The target is Gp34, from Staphylococcus.

Target sequence: MLRLRKETINYLESELKNYKYMDRDIERLNNKIIYPAQFKEKATLKNKQLKQLNKMKEAIENVYKTCSFDNRQFMEKYYFNNPEKLNVSGVAFKTNISKSTAYNLRNNILISLSDELGILH

Starting binder sequence: SEEEALEPFEAASRRLESLQRRAARVAARVAQGGSDEDRRELDRLLGAVMQAPYNVGQALRRWLRSDDDQ

Modelled complex:
Amino acid sequence: MLRLRKETINYLESELKNYKYMDRDIERLNNKIIYPAQFKEKATLKNKQLKQLNKMKEAIENVYKTCSFDNRQFMEKYYFNNPEKLNVSGVAFKTNISKSTAYNLRNNILISLSDELGILH
Amino acid sequence: SEEEALEPFEAASRRLESLQRRAARVAARVAQGGSDEDRRELDRLLGAVMQAPYNVGQALRRWLRSDDDQ
Repeated sequence: MLRLRKETINYLESELKNYKYMDRDIERLNNKIIYPAQFKEKATLKNKQLKQLNKMKEAIENVYKTCSFDNRQFMEKYYFNNPEKLNVSGVAFKTNISKSTAYNLRNNILISLSDELGILH
Repeated sequence: SEEEALEPFEAASRRLESLQRRAARVAARVAQGGSDEDRRELDRLLGAVMQAPYNVGQALRRWLRSDDDQ
């Protein structure tokens, strides 16, 4: 029905841009020491966040594995390996595709990720 | 510091849970023939509910990466 809300787009893009750090973030969260007797609520929060990070990692990987070659190349250039911090138009120019094609690839990735996560749109 | 970054992460997490519970209550009212005001409130809440995961993620990463600033 509706396209993704702006807030959802911001969230999903932030997660995609942080995918390259996600294994390290999971390891660090898992290693945080929370003493159950003092911090039962904090231990539950840690476990919820570990589950959410693993769910997000798997969702991103599922989108990557099942999308078209062009979508995968865009994910790599725009989200995973973008040291110049190019916007969509900059990635389009650098990869010799139209801006329209680049925005369509971005939209396809975000919709696919929202579907993997069960986010209504 | 790690301690300084933990509280914002915990606060963001509590806010997300609070917003989700409130949205569920308002959505139930809308489903049962809620007013136009209920529908407007639900729309505002859905915006906040979608913003909150972004805020949690930012706060979590600040906490997990706090030592990288050293």

Every structure and every effect on binding described here is a computational prediction, not a measurement.

## Round 1: E10M

Binder residue E10, in the first helix, forms a salt bridge with the target's K42. What happens when uncharged methionine takes its place?

Result: Predicted affinity holds steady, so the starting binder remains the parent sequence, on which the next swap is made. M10 lies against target residues E41, K42 and L45, and the binder's R14 gains a salt bridge with E41. The new contacts may offset the lost charge pair.

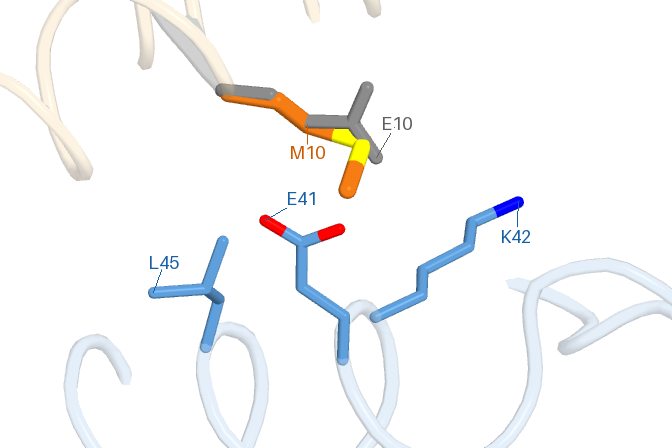
E10M near target residues E41, K42 and L45, with the old side chain in gray, the new one in orange and the target's residues in blue. Only one of the repeated predictions is pictured each time, with dashes for its possible hydrogen bonds; some don't hold up in repeat predictions, and the text doesn't count them.

## Round 2: M50S

In the binder's second helix, M50 rests against the target's E7. How does the much smaller serine fare here?

Result: The swap is expected to enhance affinity, and M50S joins the parent sequence. S50 only grazes the target's R5, E7, T8 and Y11, so added contact does not explain the gain. A small polar group may suit this largely polar patch better than a long, greasy one.

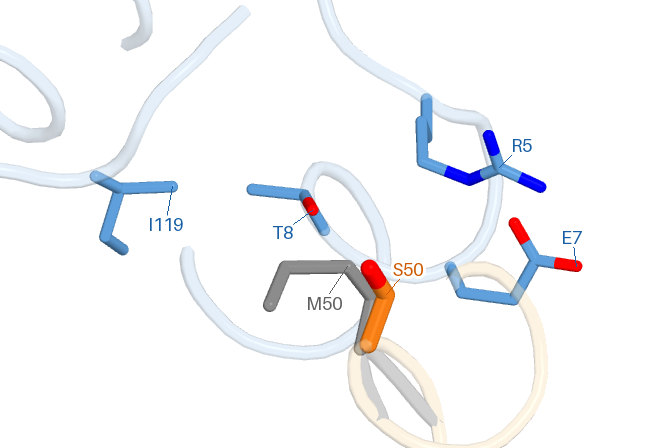
M50S with target residues R5, E7, T8 and I119.

## Round 3: S50N

The binder's S50 sits at the fringe of target residues R5, E7, T8 and Y11. What does asparagine, also polar but larger, do there?

Result: Predicted affinity falls, and serine stays. N50 brushes the same residues just as lightly, so the contacts offer no explanation. Since serine outperforms both methionine and asparagine, small size may matter more than polarity alone.

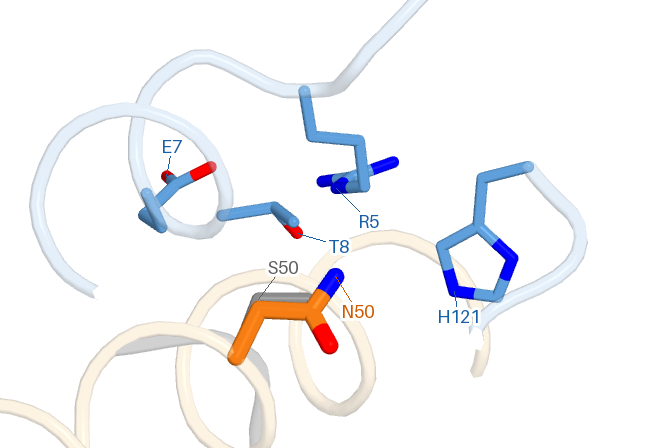
S50N with target residues R5, E7, T8 and H121.

## Round 4: G57N

G57, in the binder's second helix, makes only faint contact with the target's E15. What comes of giving it an amide side chain?

Result: Predicted binding is about the same, and the parent sequence keeps glycine. N57 leans on E15 and hydrogen-bonds to it, while the binder's Y54 loses contact with the target's N10. The new bond may earn little because both partners must give up water to form it.

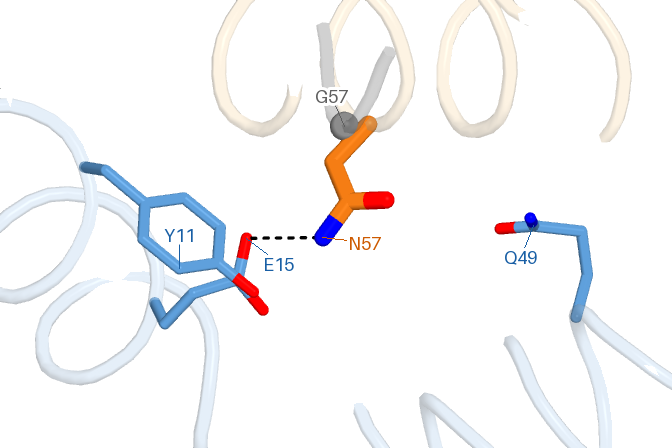
G57N with target residues Y11, E15 and Q49.

## Round 5: W63F

Late in the second helix, the binder's W63 lies against the target's L29 and K32. How does the smaller ring of phenylalanine compare?

Result: The swap is predicted to be harmless but no help, and is not kept. F63 meets the target's I33 instead, as does the binder's L6. Among other shifts, the binder's E2 loses its salt bridge with the target's K32. Either aromatic ring seems able to find a nonpolar partner here.

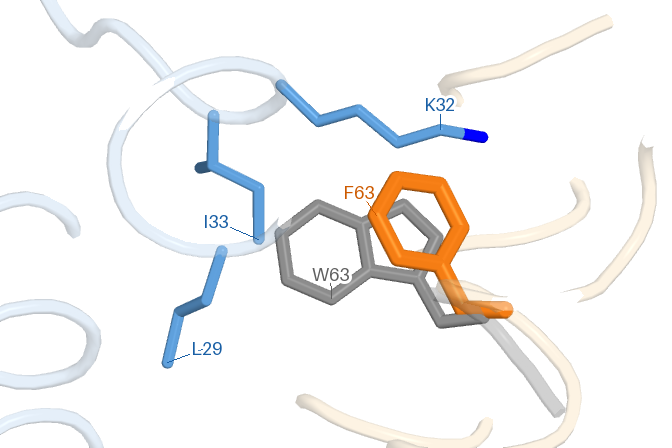
W63F with target residues L29, K32 and I33.

## Round 6: G47A

The binder's G47, in the second helix, skims the target's R5 and E7. Does adding a methyl group matter?

Result: Predicted affinity hardly moves, so glycine remains. A47 is just as loosely engaged, and the binder's D43 loses a backbone hydrogen bond with the target's R5. Alanine generally favors a helix, but its methyl apparently finds little to hold.

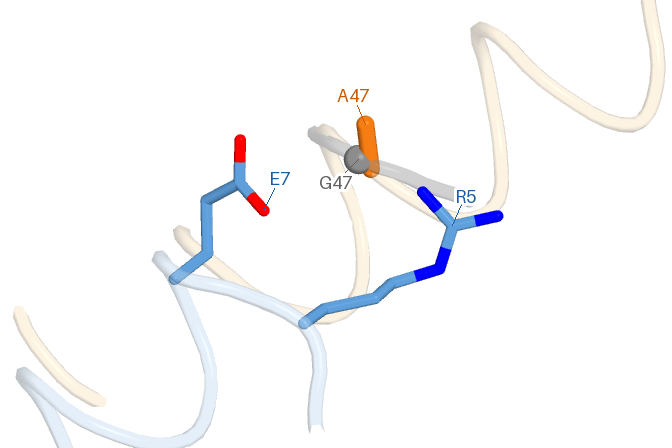
G47A with target residues R5 and E7.

## Round 7: L60F

L60, in the binder's second helix, makes a hydrophobic contact with the target's L53. What is the effect of a bulkier phenylalanine?

Result: The variant is neither a better nor a poorer predicted binder, and leucine stays. F60 reaches the target's L29 and Q49 as well as L53. However, the binder's S13 parts from the target's L45, and the binder's L64 loses its backbone hydrogen bond with the target's R28. These changes may cancel.

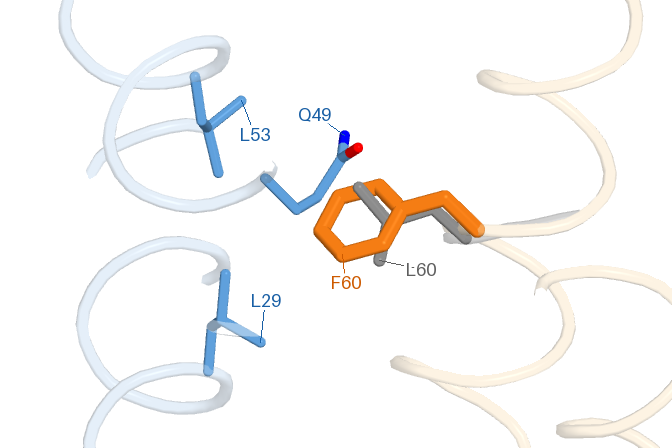
L60F with target residues L29, Q49 and L53.

## Round 8: P53A

The binder's P53 sits within the second helix, against the target's Y11. What follows when it becomes alanine?

Result: This swap is predicted to boost binding and enters the parent sequence alongside M50S. A53 still contacts Y11. Nearby, the binder's L46 now meets the target's R5 and L120, and S50 settles against the target's T8, though the binder's S13 leaves the target's L45. Proline lacks the backbone NH that a helix uses for hydrogen bonding, so removing it may let this stretch seat more closely.

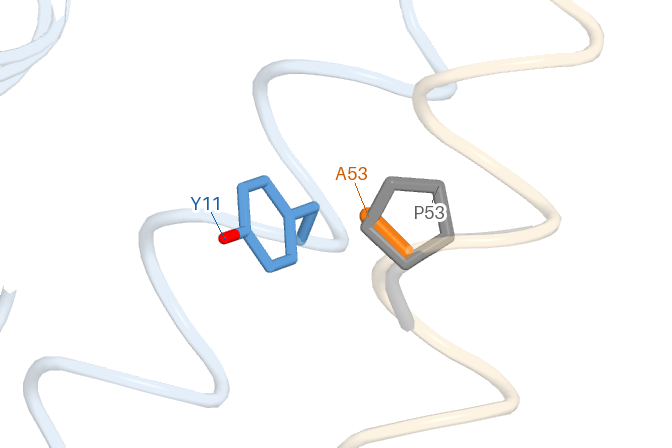
P53A with target residue Y11.

## Round 9: L46K

In the binder's second helix, L46 now rests on the target's R5 and L120. How does positively charged lysine behave in that spot?

Result: No clear change in affinity is predicted, and leucine is retained. K46 keeps both contacts and hydrogen-bonds to the backbone of the target's H121, but brings its charge close to R5. Its carbon chain probably stands in for leucine, while repulsion may offset the new bond.

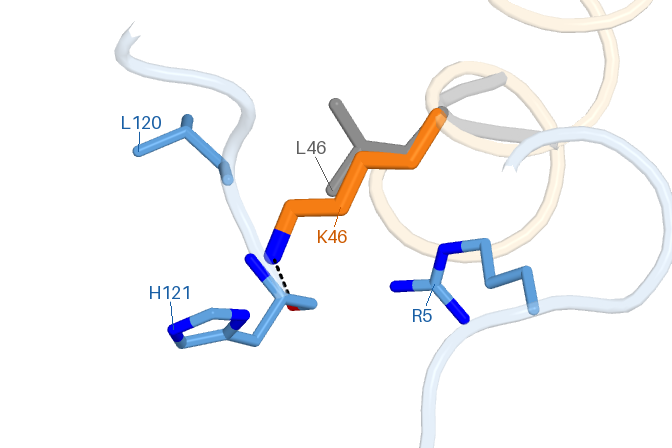
L46K with target residues R5, L120 and H121.

## Round 10: Q51M

Q51, in the binder's second helix, lies against the target's E7. What if nonpolar methionine replaces it?

Result: The expected effect on binding is neutral, and the parent sequence is unchanged. M51 contacts E7 much as glutamine does, suggesting that the amide contributes little.

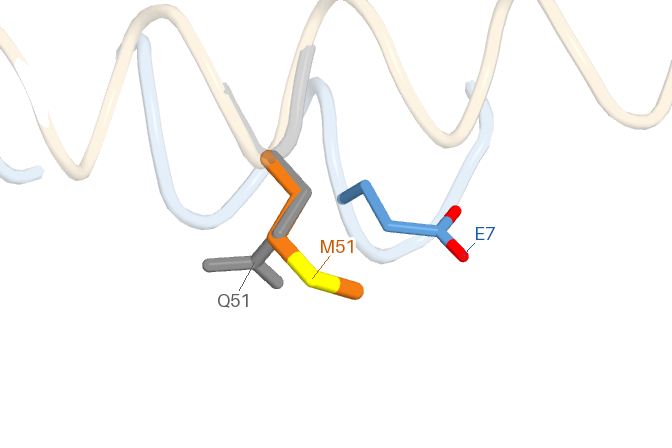
Q51M with target residue E7.

## Round 11: D68P

In the binder's tail, past the second helix, D68 forms salt bridges with the target's R24 and R28. What does proline do here?

Result: Predicted affinity stays level, and the swap is set aside. P68 has no lasting contact with the target. The target's R28 also loses its backbone hydrogen bond with the binder's L64 and ends up near the binder's like-charged R65. The contacts do not explain why this costs so little, though salt bridges on a flexible tail are often weak.

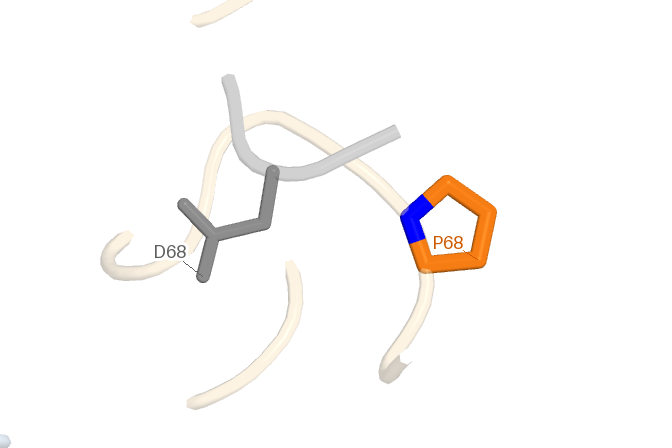
D68P, with the old binder laid onto the new pose and no target residue near enough to be drawn.

## Round 12: F9Y

F9, in the binder's first helix, nestles against the target's L45 and Q49. What difference does tyrosine's hydroxyl make?

Result: Binding is predicted to be much as before, so phenylalanine stays. Y9 keeps both contacts and adds a hydrogen bond to Q49, while the binder's E10 loses touch with L45. The hydroxyl may simply trade a bond with water for one with the target.

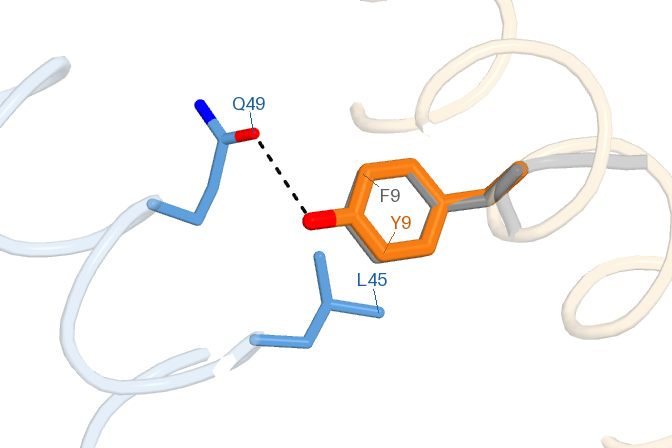
F9Y with target residues L45 and Q49.

## Round 13: E10I

In the current parent sequence, E10 pairs with the target's K42 and also touches its L45. How does branched, nonpolar isoleucine do?

Result: Affinity is expected neither to rise nor to fall, and glutamate remains. I10 lies against K42 and L45, which also gain contacts from the binder's L6 and S13, respectively. As with methionine, nonpolar contact seems to substitute for the salt bridge.

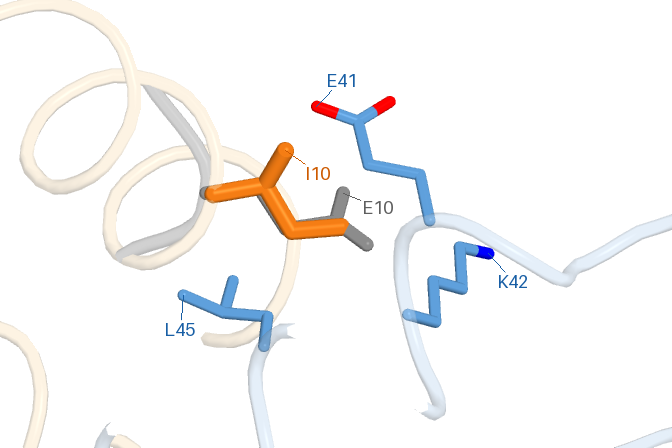
E10I with target residues E41, K42 and L45.

## Round 14: F9W

The binder's F9 presents a single ring to the target's L45 and Q49. What happens with tryptophan's double ring?

Result: Predicted binding is essentially unaltered, and the swap is not adopted. W9 touches the same residues. The first helix gains contacts with the target's E41 and K42, but the binder's E2 and W63 let go of the target's K32 and L29, respectively. The bulk seems to redistribute contact without improving the fit.

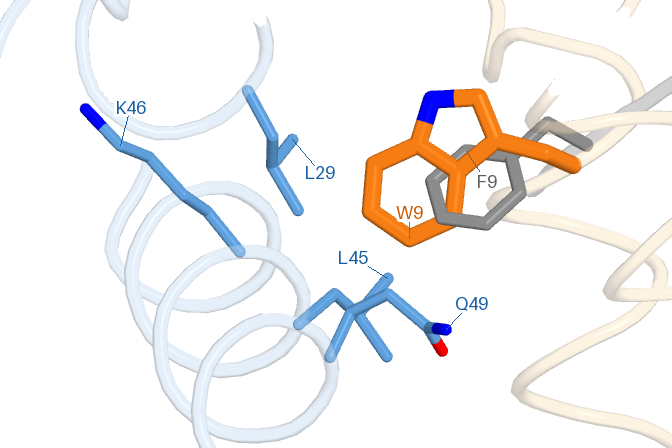
F9W with target residues L29, L45, K46 and Q49.

## Round 15: A53G

The methyl group of the binder's A53 rests on the target's Y11. What happens when glycine removes it?

Result: The change is predicted to be harmless, though without benefit, so alanine stays. G53 only brushes Y11, and the binder's Q58 loses a hydrogen bond to the target's S14. Since glycine does about as well as alanine, the gain in round 8 probably owes more to removing proline than to the methyl.

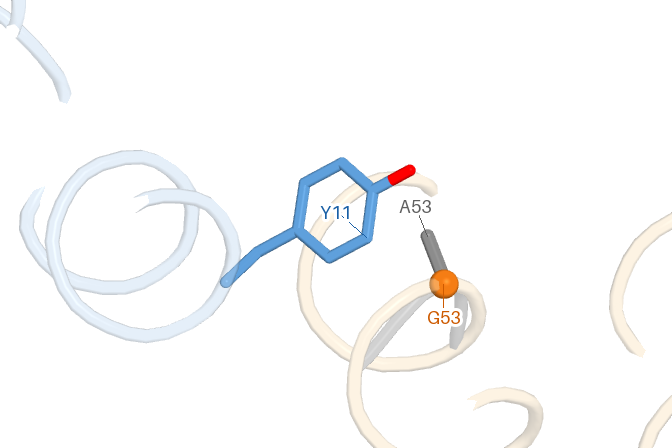
A53G with target residue Y11.

## Round 16: F9L

The aromatic ring of the binder's F9 spans the target's L45 and Q49. How does aliphatic leucine compare?

Result: Predicted affinity is little changed, and F9 is kept. L9 holds on to L45 but not Q49, and the binder's distant D68 loses its salt bridge with the target's R24. Every residue tried here touches L45, so that hydrophobic contact may be all the position needs to supply.

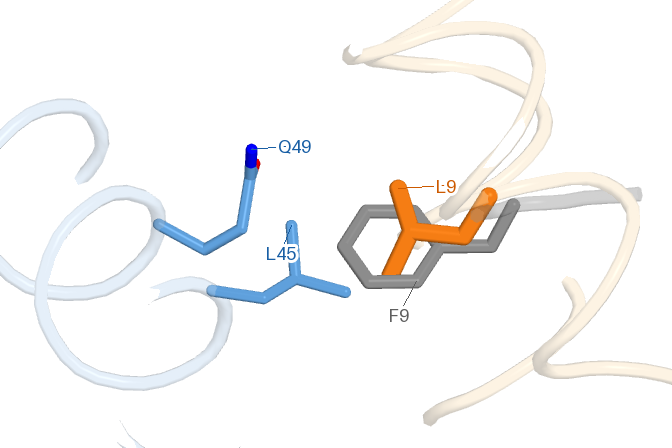
F9L with target residues L45 and Q49.

## Round 17: Q51S

The binder's Q51 extends to the target's E7. What does shortening it to serine do?

Result: The variant is a comparable predicted binder, and glutamine stays. S51 makes only glancing contact with E7. With glutamine, methionine and serine faring alike, this position appears to contribute little.

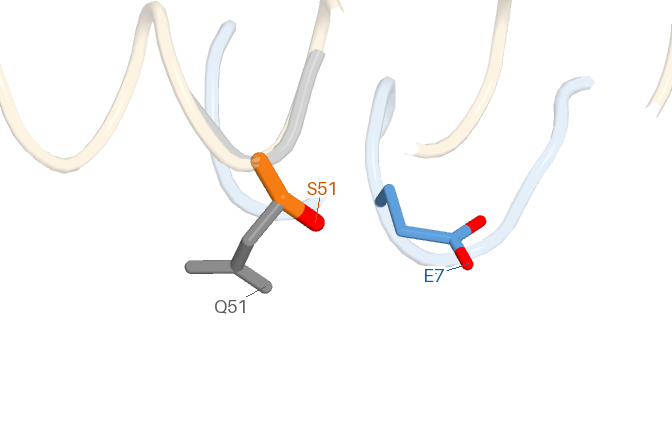
Q51S with target residue E7.

## What the predictions favor

The best design carries M50S and P53A. It is a far better predicted binder than the starting sequence, and its interface is modelled with confidence.

Final binder sequence: SEEEALEPFEAASRRLESLQRRAARVAARVAQGGSDEDRRELDRLLGAVSQAAYNVGQALRRWLRSDDDQ

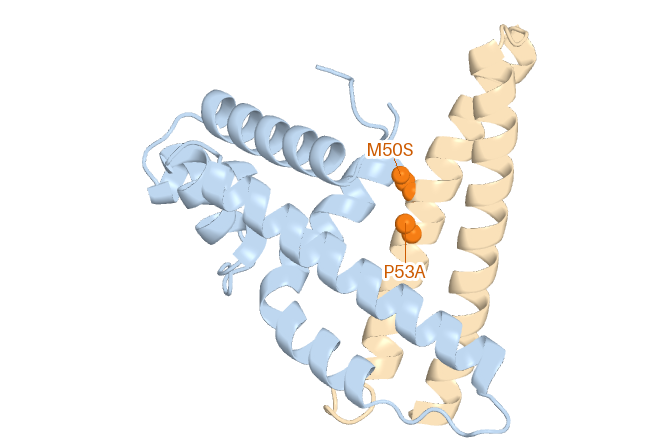
The whole final complex, with the target in pale blue, the binder in pale orange and the side chains that differ from the start as orange spheres.

The predictions favor small side chains where the binder's second helix passes the target's E7, T8 and Y11. Position 50 does best with serine, which hydrogen-bonds to T8 in the final model, and position 53 accepts alanine or glycine. Avoid methionine or asparagine at 50 and proline at 53.

Hydrophobic side chains carry much of the remaining interface: binder position 9 against the target's L45, 60 against its L53, and an aromatic ring at 63 near its L29 and K32. Extra bulk at 9 or 60 brings no predicted gain. Leucine at 46, or lysine's long chain, covers the target's R5 and L120.

Several modelled contacts are never tested by a swap. The binder's Y54 lies along the target's N10, Y11 and S14, and its L64 sits among the target's D25, R28, L29 and K32. Acidic binder residues E2, E17 and D43 pair with the target's K32, K48 and R5, while basic R61 and R65 pair with its E15 and D25. These are reasonable to preserve, although the salt bridges from binder positions 10 and 68 can each be given up at no clear predicted cost. Added hydrogen bonds at 9, 46 or 57 also leave predicted affinity level, so the predictions favor a close, unstrained fit around positions 50 and 53 over simply collecting more contacts.